User: The target is an antitoxin from Methanothrix.

Target sequence: MYEQIVQAVDKMKKGSPGYEGISAILNRYARGEIDLDEAYYDLLEAELIAMPKRCGMSAKRPVTAEDELRLKEKIHEKIKEDLH

Starting minibinder: HPLTRRFYEAYRAARRRIENSLPGYAGDAELRAVKQEYLDRLDKVRAYYERKVAAARSDAEIRKIERLGIHPVRQKVVEYKAHVNYVLEERAQ

Here is the predicted structure of the unmutated complex.
């Protein structure tokens, strides 16, 4: 889950296919309107990220509040860059 | 409703797996807190699914929402197990 969302942020580029959908969902997450689980659900439902064949985690430690804060900052920076 | 049956089966199975896990750790406040966190997150996934179903305009939309909703439910169980293993590994060091 978390890693797929990080990849979606890294691939987020103005003018690319799905940019409007990805940026809208991720902005709502970054503003605290939806949580990480809800953002994941919306990205999957909109087919903006691929459904993995199986559930899994590549990192063995839990996602922390600091991890989410850094992700939200990255989303804000990415959206700010694209306004230019 | 027959169109949502698979989701609720997956949800109930996931909830029971978390609830019934770690029977030897009933007195462990940290692991109880992890269990409760993932039960709460699982219930949020269900609530989000229910909102999507309520907003759906066709049976085809409900079928799509059902198939997509089962993955986040199963993912919460995987994340729970990983979190428990992390806690136990940290204690063993």
């Amino acid at each position: 889950m978390y890693e797929q969302i990080v990849q979606a942020v890294d691939k987020m580029k103005k003018g690319s296919p799905g940019y409007e959908g990805i940026s809208a969902i991720l902005n709502r997450y970054a503003r605290g309107e939806i949580d990480l689980d809800e953002a994941y659900y919306d990205l999957l439902e909109a087919e903006l990220i691929a459904m993995p064949k199986r559930c899994g985690m590549s990192a063995k430690r839990p996602v922390t509040a600091e991890d989410e804060l850094r992700l939200k900052e990255k989303i804000h920076e990415k959206i700010k860059e694209d306004l230019h | 409703h027959p169109l949502t049956r698979r989701f609720y089966e997956a949800y109930r199975a996931a909830r029971r797996r978390i609830e019934n896990s770690l029977p030897g750790y009933a007195g462990d406040a940290e692991l109880r807190a992890v269990k409760q966190e993932y039960l709460d997150r699982l219930d949020k996934v269900r609530a989000y699914y229910e909102r999507k179903v309520a907003a759906a305009r066709s049976d085809a939309e409900i079928r799509k929402i059902e198939r997509l909703g089962i993955h986040p439910v199963r993912q919460k169980v995987v994340e729970y197990k990983a979190h428990v293993n992390y806690v136990l590994e940290e204690r063993a060091q």

Reply: Every structure and binding outcome here is a computed prediction, and none is measured.

User: The first candidate is Y48R/G69M. Binder Tyr48, in helix 2, lies against target Glu38, Tyr41 and Asp42, hydrogen-bonding to the last; binder Gly69, in helix 3, grazes target Tyr41. Is this variant a weaker or stronger partner?

Reply: Stronger, the prediction suggests, so it becomes the incumbent. Arg48 stays against target Tyr41 and forms salt bridges with Asp42 and Glu45, while Met69 makes no lasting contact. Positive charge plausibly suits this acidic patch, though neither mutation is tested alone.

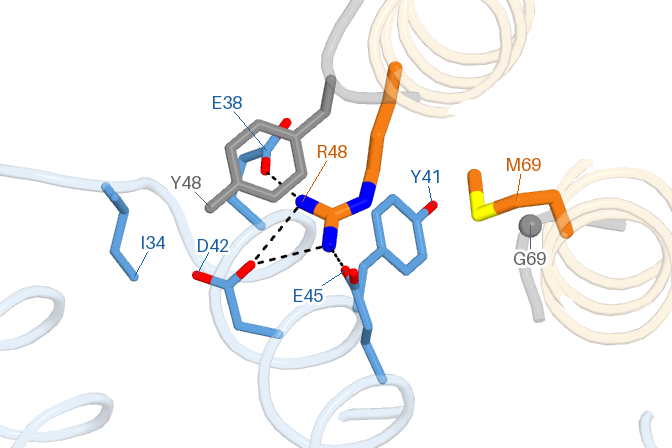
Y48R/G69M, with old side chains gray, new ones orange, and target residues including Tyr41, Asp42 and Glu45 blue. Only one of the repeated predictions is pictured each time, with dashes for its possible hydrogen bonds; the text follows the consensus of the predictions, so the two can differ.

User: R48E/Q75K changes that arginine and helix 3's Gln75, which touches target Cys55 and hydrogen-bonds to Ser58. Would you estimate that it strengthens, weakens or preserves binding?

Reply: Weakens it greatly, by this estimate. No reliable binding arrangement emerges. Target Asp42 and Glu45 probably repel the glutamate, but Lys75 may contribute.

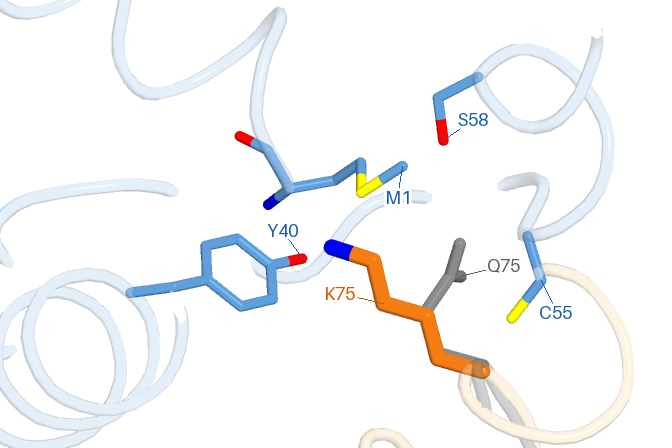
Q75K overlaid on the earlier pose, near target Tyr40, Cys55 and Ser58.

User: Binder His71, in helix 3, hydrogen-bonds to target Tyr40 and contacts Met51 and Pro52. If we make R48K/H71F, do we lose affinity?

Reply: Yes, predicted affinity falls steeply. Lys48 pairs with target Glu38 and Asp42, leaving Glu45. Phe71 gives up the hydrogen bond but touches target Tyr40, Met51, Pro52 and Cys55. These contacts hardly explain so large a drop.

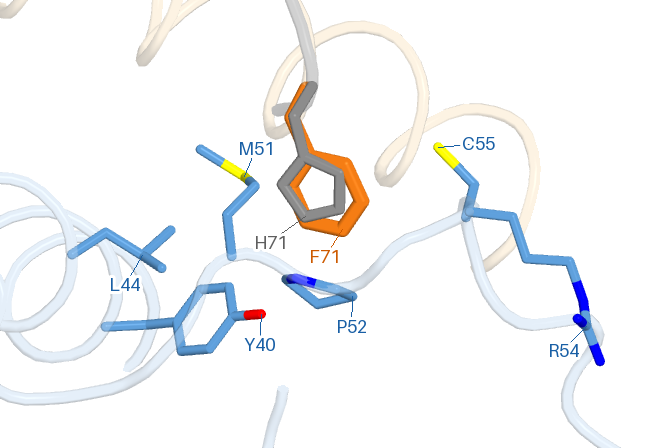
H71F beside target Tyr40, Met51, Pro52 and Cys55.

User: R48Y/H71Y replaces the same two residues. Is it a weaker or stronger partner?

Reply: Weaker, as modelled. Tyr48 hydrogen-bonds to target Asp42 and Glu45 in place of the salt bridges. Tyr71 loses the bond to target Tyr40 and sits among Leu44, Met51, Pro52 and Cys55, a nonpolar patch that may accommodate its hydroxyl poorly.

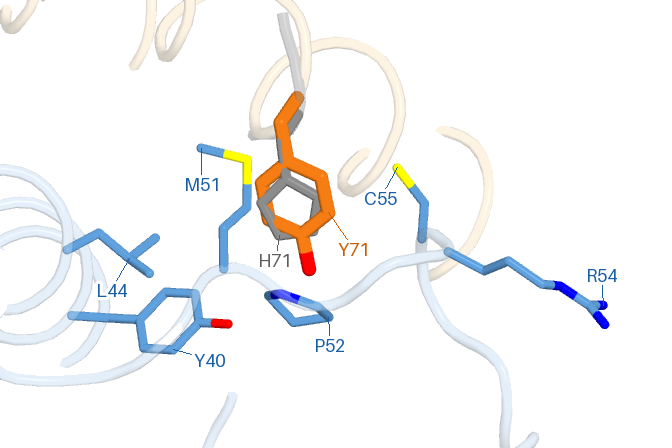
H71Y beside target Leu44, Met51, Pro52 and Cys55.

User: R51Y/H71Y changes His71 along with helix 2's Arg51, which has no consistent target contact in the incumbent. What is your best estimate for binding?

Reply: It weakens sharply, by this estimate. Binder Tyr51 finds no partner, and Tyr71 meets target Met51, Pro52 and Cys55 without bonding to Tyr40. Binder Arg41 also loses its salt bridge to target Asp37, which may add to the cost.

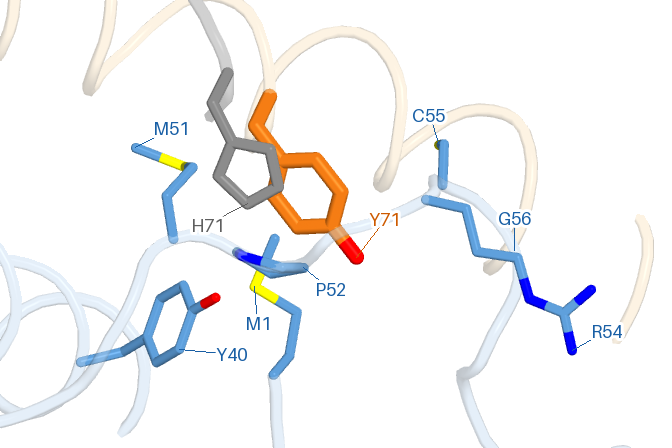
H71Y near target Tyr40, Met51, Pro52 and Cys55.

User: If we replace the salt-bridging Arg48 and hydrogen-bonding His71 through R48Y/H71F, do we lose affinity?

Reply: No, predicted affinity is roughly kept, and the incumbent stays. Tyr48 touches target Tyr41 and hydrogen-bonds to Asp42; Phe71 covers target Met51, Pro52 and Cys55. Only a hydroxyl separates this candidate from R48Y/H71Y, suggesting that group is unwelcome at position 71.

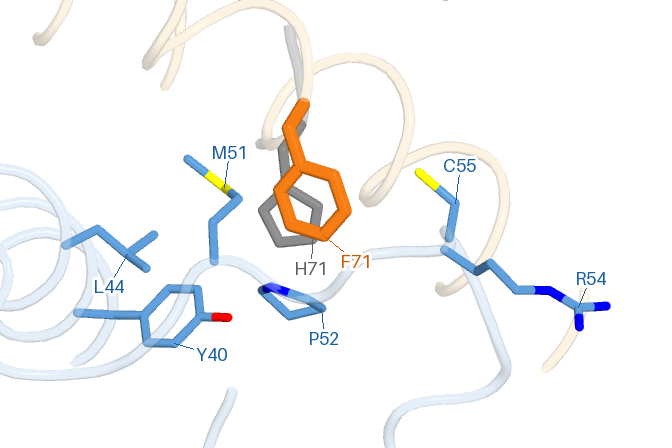
H71F near target Met51, Pro52 and Cys55.

User: In helix 3, binder Ile62 has no regular target contact, while Tyr86 rests on target Arg61 and Pro62. Is I62V/Y86D a weaker or stronger partner?

Reply: Much weaker, the prediction suggests, with no dependable placement on the target. A short, charged aspartate probably cannot replace the ring's packing, though Val62's effect is not separated.

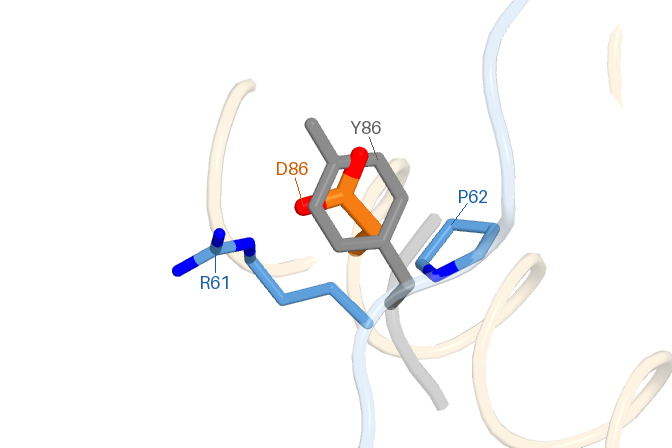
Y86D with target Arg61 and Pro62.

User: Also in helix 3, Lys76 forms a salt bridge with target Asp37 and hydrogen-bonds to Tyr41; binder Val78 touches target Cys55 and Gly56. Does K76N/V78M strengthen, weaken or preserve binding?

Reply: Weakens it, by this estimate. Asn76 holds neither partner, and Met78 touches only target Cys55. New contacts elsewhere, including binder Lys44 with target Asp35, apparently fail to compensate.

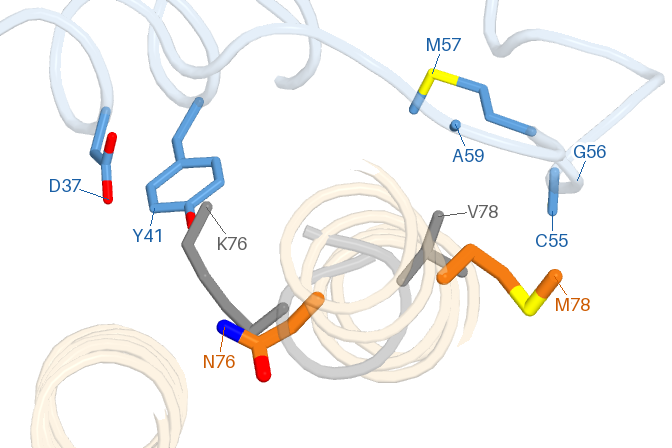
K76N/V78M with target Asp37, Tyr41, Cys55 and Gly56.

User: K76G/H83L changes that lysine and helix 3's His83, which leans on target Pro62. Do we lose affinity?

Reply: Yes, computed affinity falls. Leu83 still reaches target Pro62, but Gly76 loses the lysine's contacts. That loss is a likely cause, and glycine may also loosen the helix.

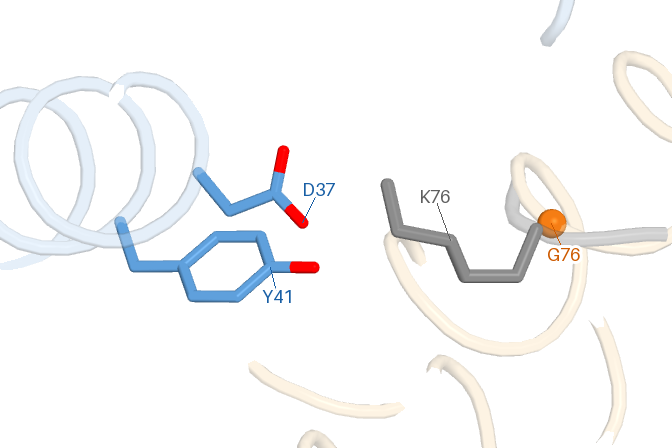
K76G with target Asp37 and Tyr41.

User: R41L/Q75I replaces helix 2's Arg41, paired with target Asp37, and binder Gln75, which meets target Cys55 and Ser58. Weaker or stronger?

Reply: Weaker, as modelled. Leu41 only brushes target Asp37, and Ile75 shifts to target Tyr40. Nonpolar side chains cannot supply the former salt bridge and hydrogen bond, which probably matters.

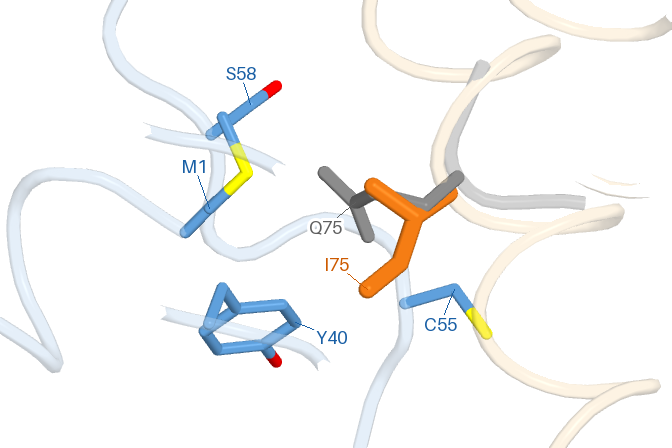
Q75I with target Tyr40, Cys55 and Ser58.

User: R41D/K64H alters Arg41 again, plus helix 3's Lys64, which forms a salt bridge with target Glu47. What is your estimate?

Reply: Predicted binding weakens greatly, and the binder cannot be placed with confidence. Its Asp41 would likely repel target Asp37, while a mostly neutral histidine is a poor substitute for lysine's charge.

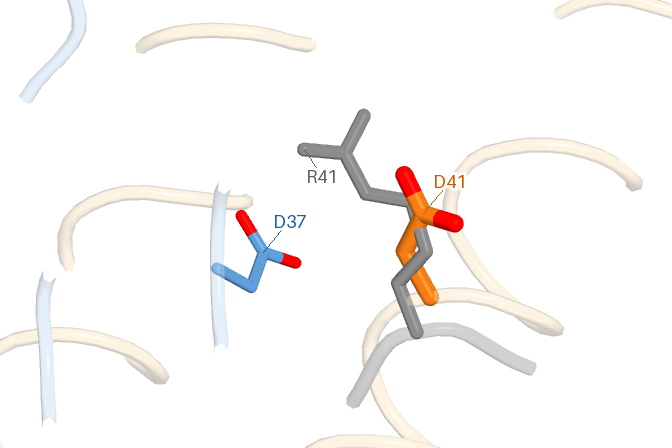
R41D with target Asp37.

User: H71F/V78A changes the histidine bonded to target Tyr40 and the valine against target Cys55 and Gly56. Do we lose affinity?

Reply: No, we are predicted to gain it, and this becomes the incumbent. Phe71 lies across target Met51, Pro52 and Cys55, while Ala78 just skims Cys55 and Gly56. The ring plausibly suits this nonpolar surface, and alanine may give it room, but neither earns the credit alone.

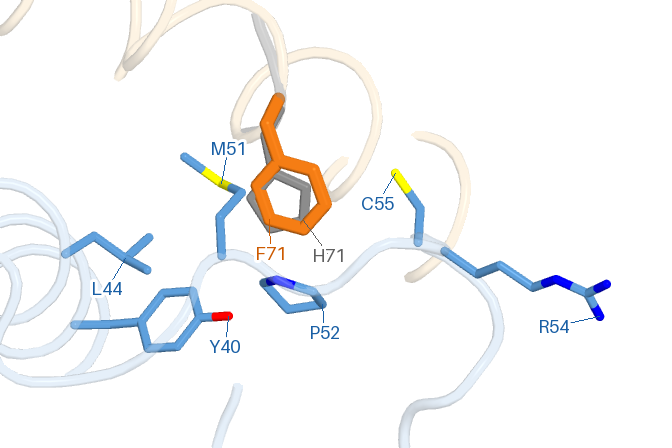
H71F with target Tyr40, Met51, Pro52 and Cys55.

User: In helix 2, Val45 touches target Tyr41, Arg48 pairs with target Asp42 and Glu45, and Lys52 also pairs with Glu45. Is V45L/R48Y/K52R a weaker or stronger partner?

Reply: Stronger, the prediction suggests, and all three mutations carry forward. Leu45, Tyr48 and now Met69 press against target Tyr41. Tyr48 hydrogen-bonds to target Asp42, Glu45 and nearby backbone, while Arg52 keeps the Glu45 salt bridge. Fuller packing around target Tyr41 may explain the combined gain.

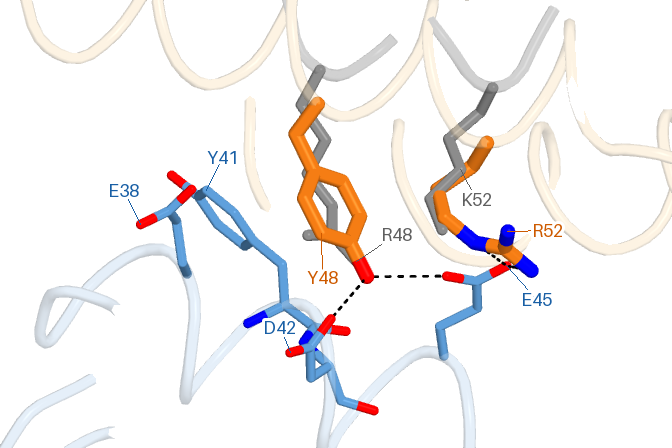
R48Y/K52R with target Glu38, Tyr41, Asp42 and Glu45.

User: Binder Lys44, in helix 2, grazes target Asp35; Phe71 now covers target Met51, Pro52, Arg54 and Cys55; Tyr86 spans target Lys60 through Pro62. Does K44R/F71W/Y86F strengthen, weaken or preserve binding?

Reply: Weakens it severely, by this estimate. Arg44 gains a salt bridge to target Asp35, but binder Arg41 loses its own. Trp71 retains only target Met51 and Cys55, and Phe86 leaves target Lys60. Tryptophan may be too bulky here.

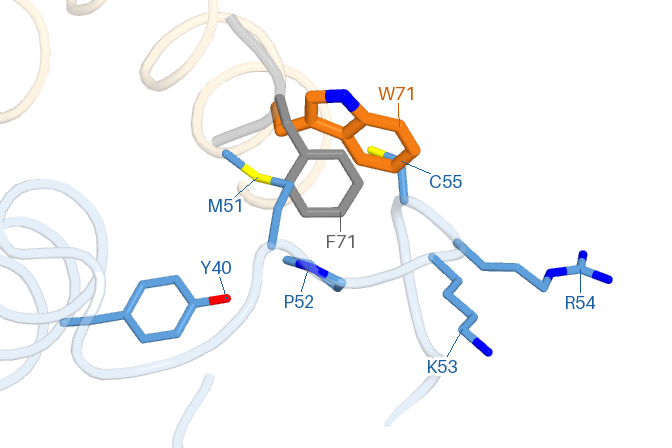
F71W with target Met51, Pro52, Arg54 and Cys55.

User: K64N/F71Y changes that phenylalanine and the lysine paired with target Glu47. Do we lose affinity?

Reply: Yes, predicted affinity falls. Asn64 scarcely reaches target Glu47, although binder Arg67 takes over the salt bridge. Tyr71 loses target Arg54, and its hydroxyl again seems a possible liability.

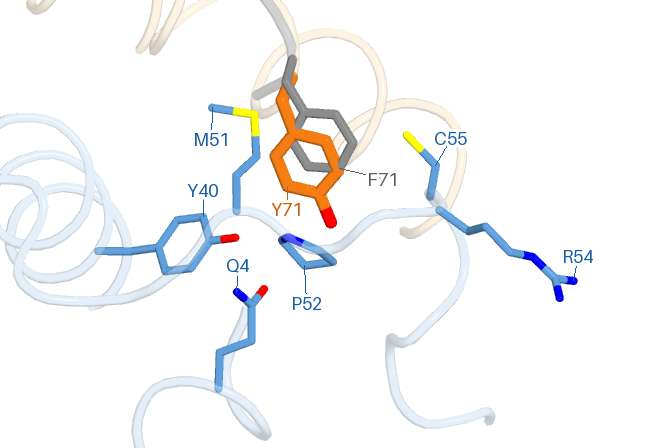
F71Y with target Met51, Pro52, Arg54 and Cys55.

User: Binder Gln75, a turn from Phe71, now touches and hydrogen-bonds to target Tyr40. Is F71Y/Q75W a weaker or stronger partner?

Reply: Far weaker, as modelled. Trp75 leaves target Tyr40 for Met51 and Pro52, while Tyr71 keeps only target Met51. The two rings may compete for one patch.

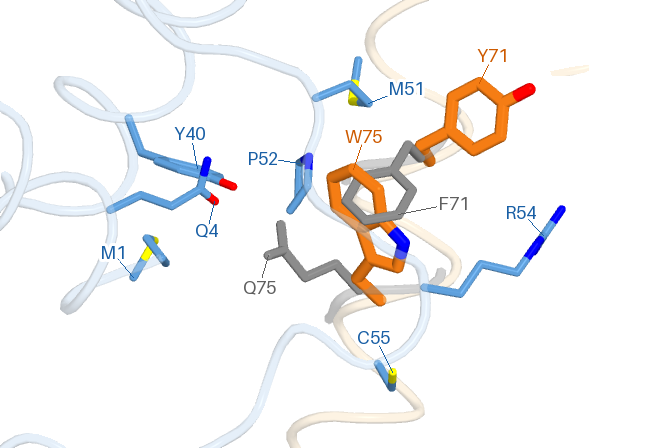
F71Y/Q75W with target Tyr40, Met51 and Pro52.

User: F71Y/A82W/Y86A changes the rings on target Met51 and Pro62, plus helix 3's Ala82, which brushes target Met57 and Lys60. What is your estimate?

Reply: Predicted binding weakens greatly, with no trustworthy complex to inspect. Removing Tyr86's ring, crowding at position 82 and the added hydroxyl could each contribute.

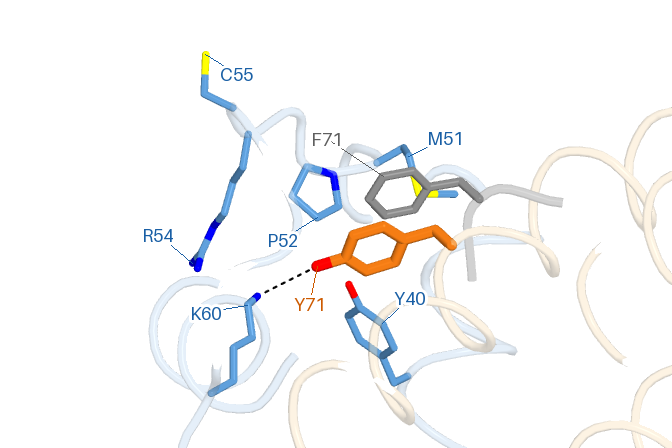
F71Y with target Met51, Pro52, Cys55 and Lys60.

User: Binder Arg52 pairs with target Glu45, and His83 rests on target Pro62. If we make R52H/H83Y, do we lose affinity?

Reply: Yes, computed affinity falls sharply. His52 reaches target Glu45 with a hydrogen bond instead of a salt bridge, and Tyr83 stays on target Pro62. Lost charge is a plausible cause, though it is not isolated.

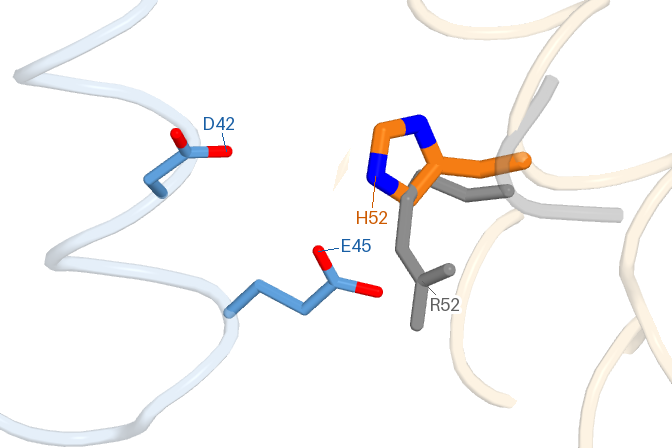
R52H with target Asp42 and Glu45.

User: Which design is best overall?

Reply: The incumbent, which is predicted to bind far better than the start, with a confidently modelled interface. It carries V45L/K52R/G69M/H71F/V78A, with position 48 back to tyrosine.

Final sequence: HPLTRRFYEAYRAARRRIENSLPGYAGDAELRAVKQEYLDRLDKLRAYYERRVAAARSDAEIRKIERLMIFPVRQKVAEYKAHVNYVLEERAQ

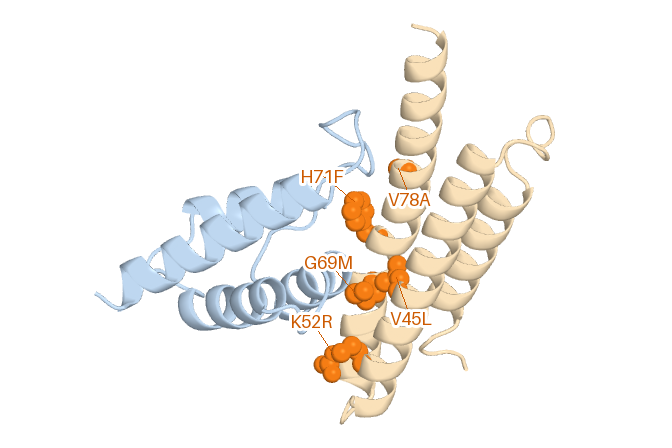
The final complex, with the target pale blue, the binder pale orange and side chains that differ from the start as orange spheres.

User: What does this target want from a binder?

Reply: The predictions favor positive side chains at binder positions 41 and 76 for target Asp37, at 52 for Glu45, and at 64 for Glu47. They favor surrounding target Tyr41 with the binder's Leu45, Tyr48, Met69 and Pro72, with position 48 also donating hydrogen bonds to the nearby acids.

Along helix 3, they favor phenylalanine at 71 against target Met51, Pro52 and Cys55, together with a small residue at 78. Glutamine at 75 supplies a hydrogen bond to target Tyr40, and binder His83 and Tyr86 cover the loop around target Pro62.

They disfavor acids facing the acidic helix, removal of those positive charges, tyrosine or tryptophan at 71, a bulky ring at 75, and loss of the ring at 86. Since the mutations come in groups, most of these single-position preferences remain inferences.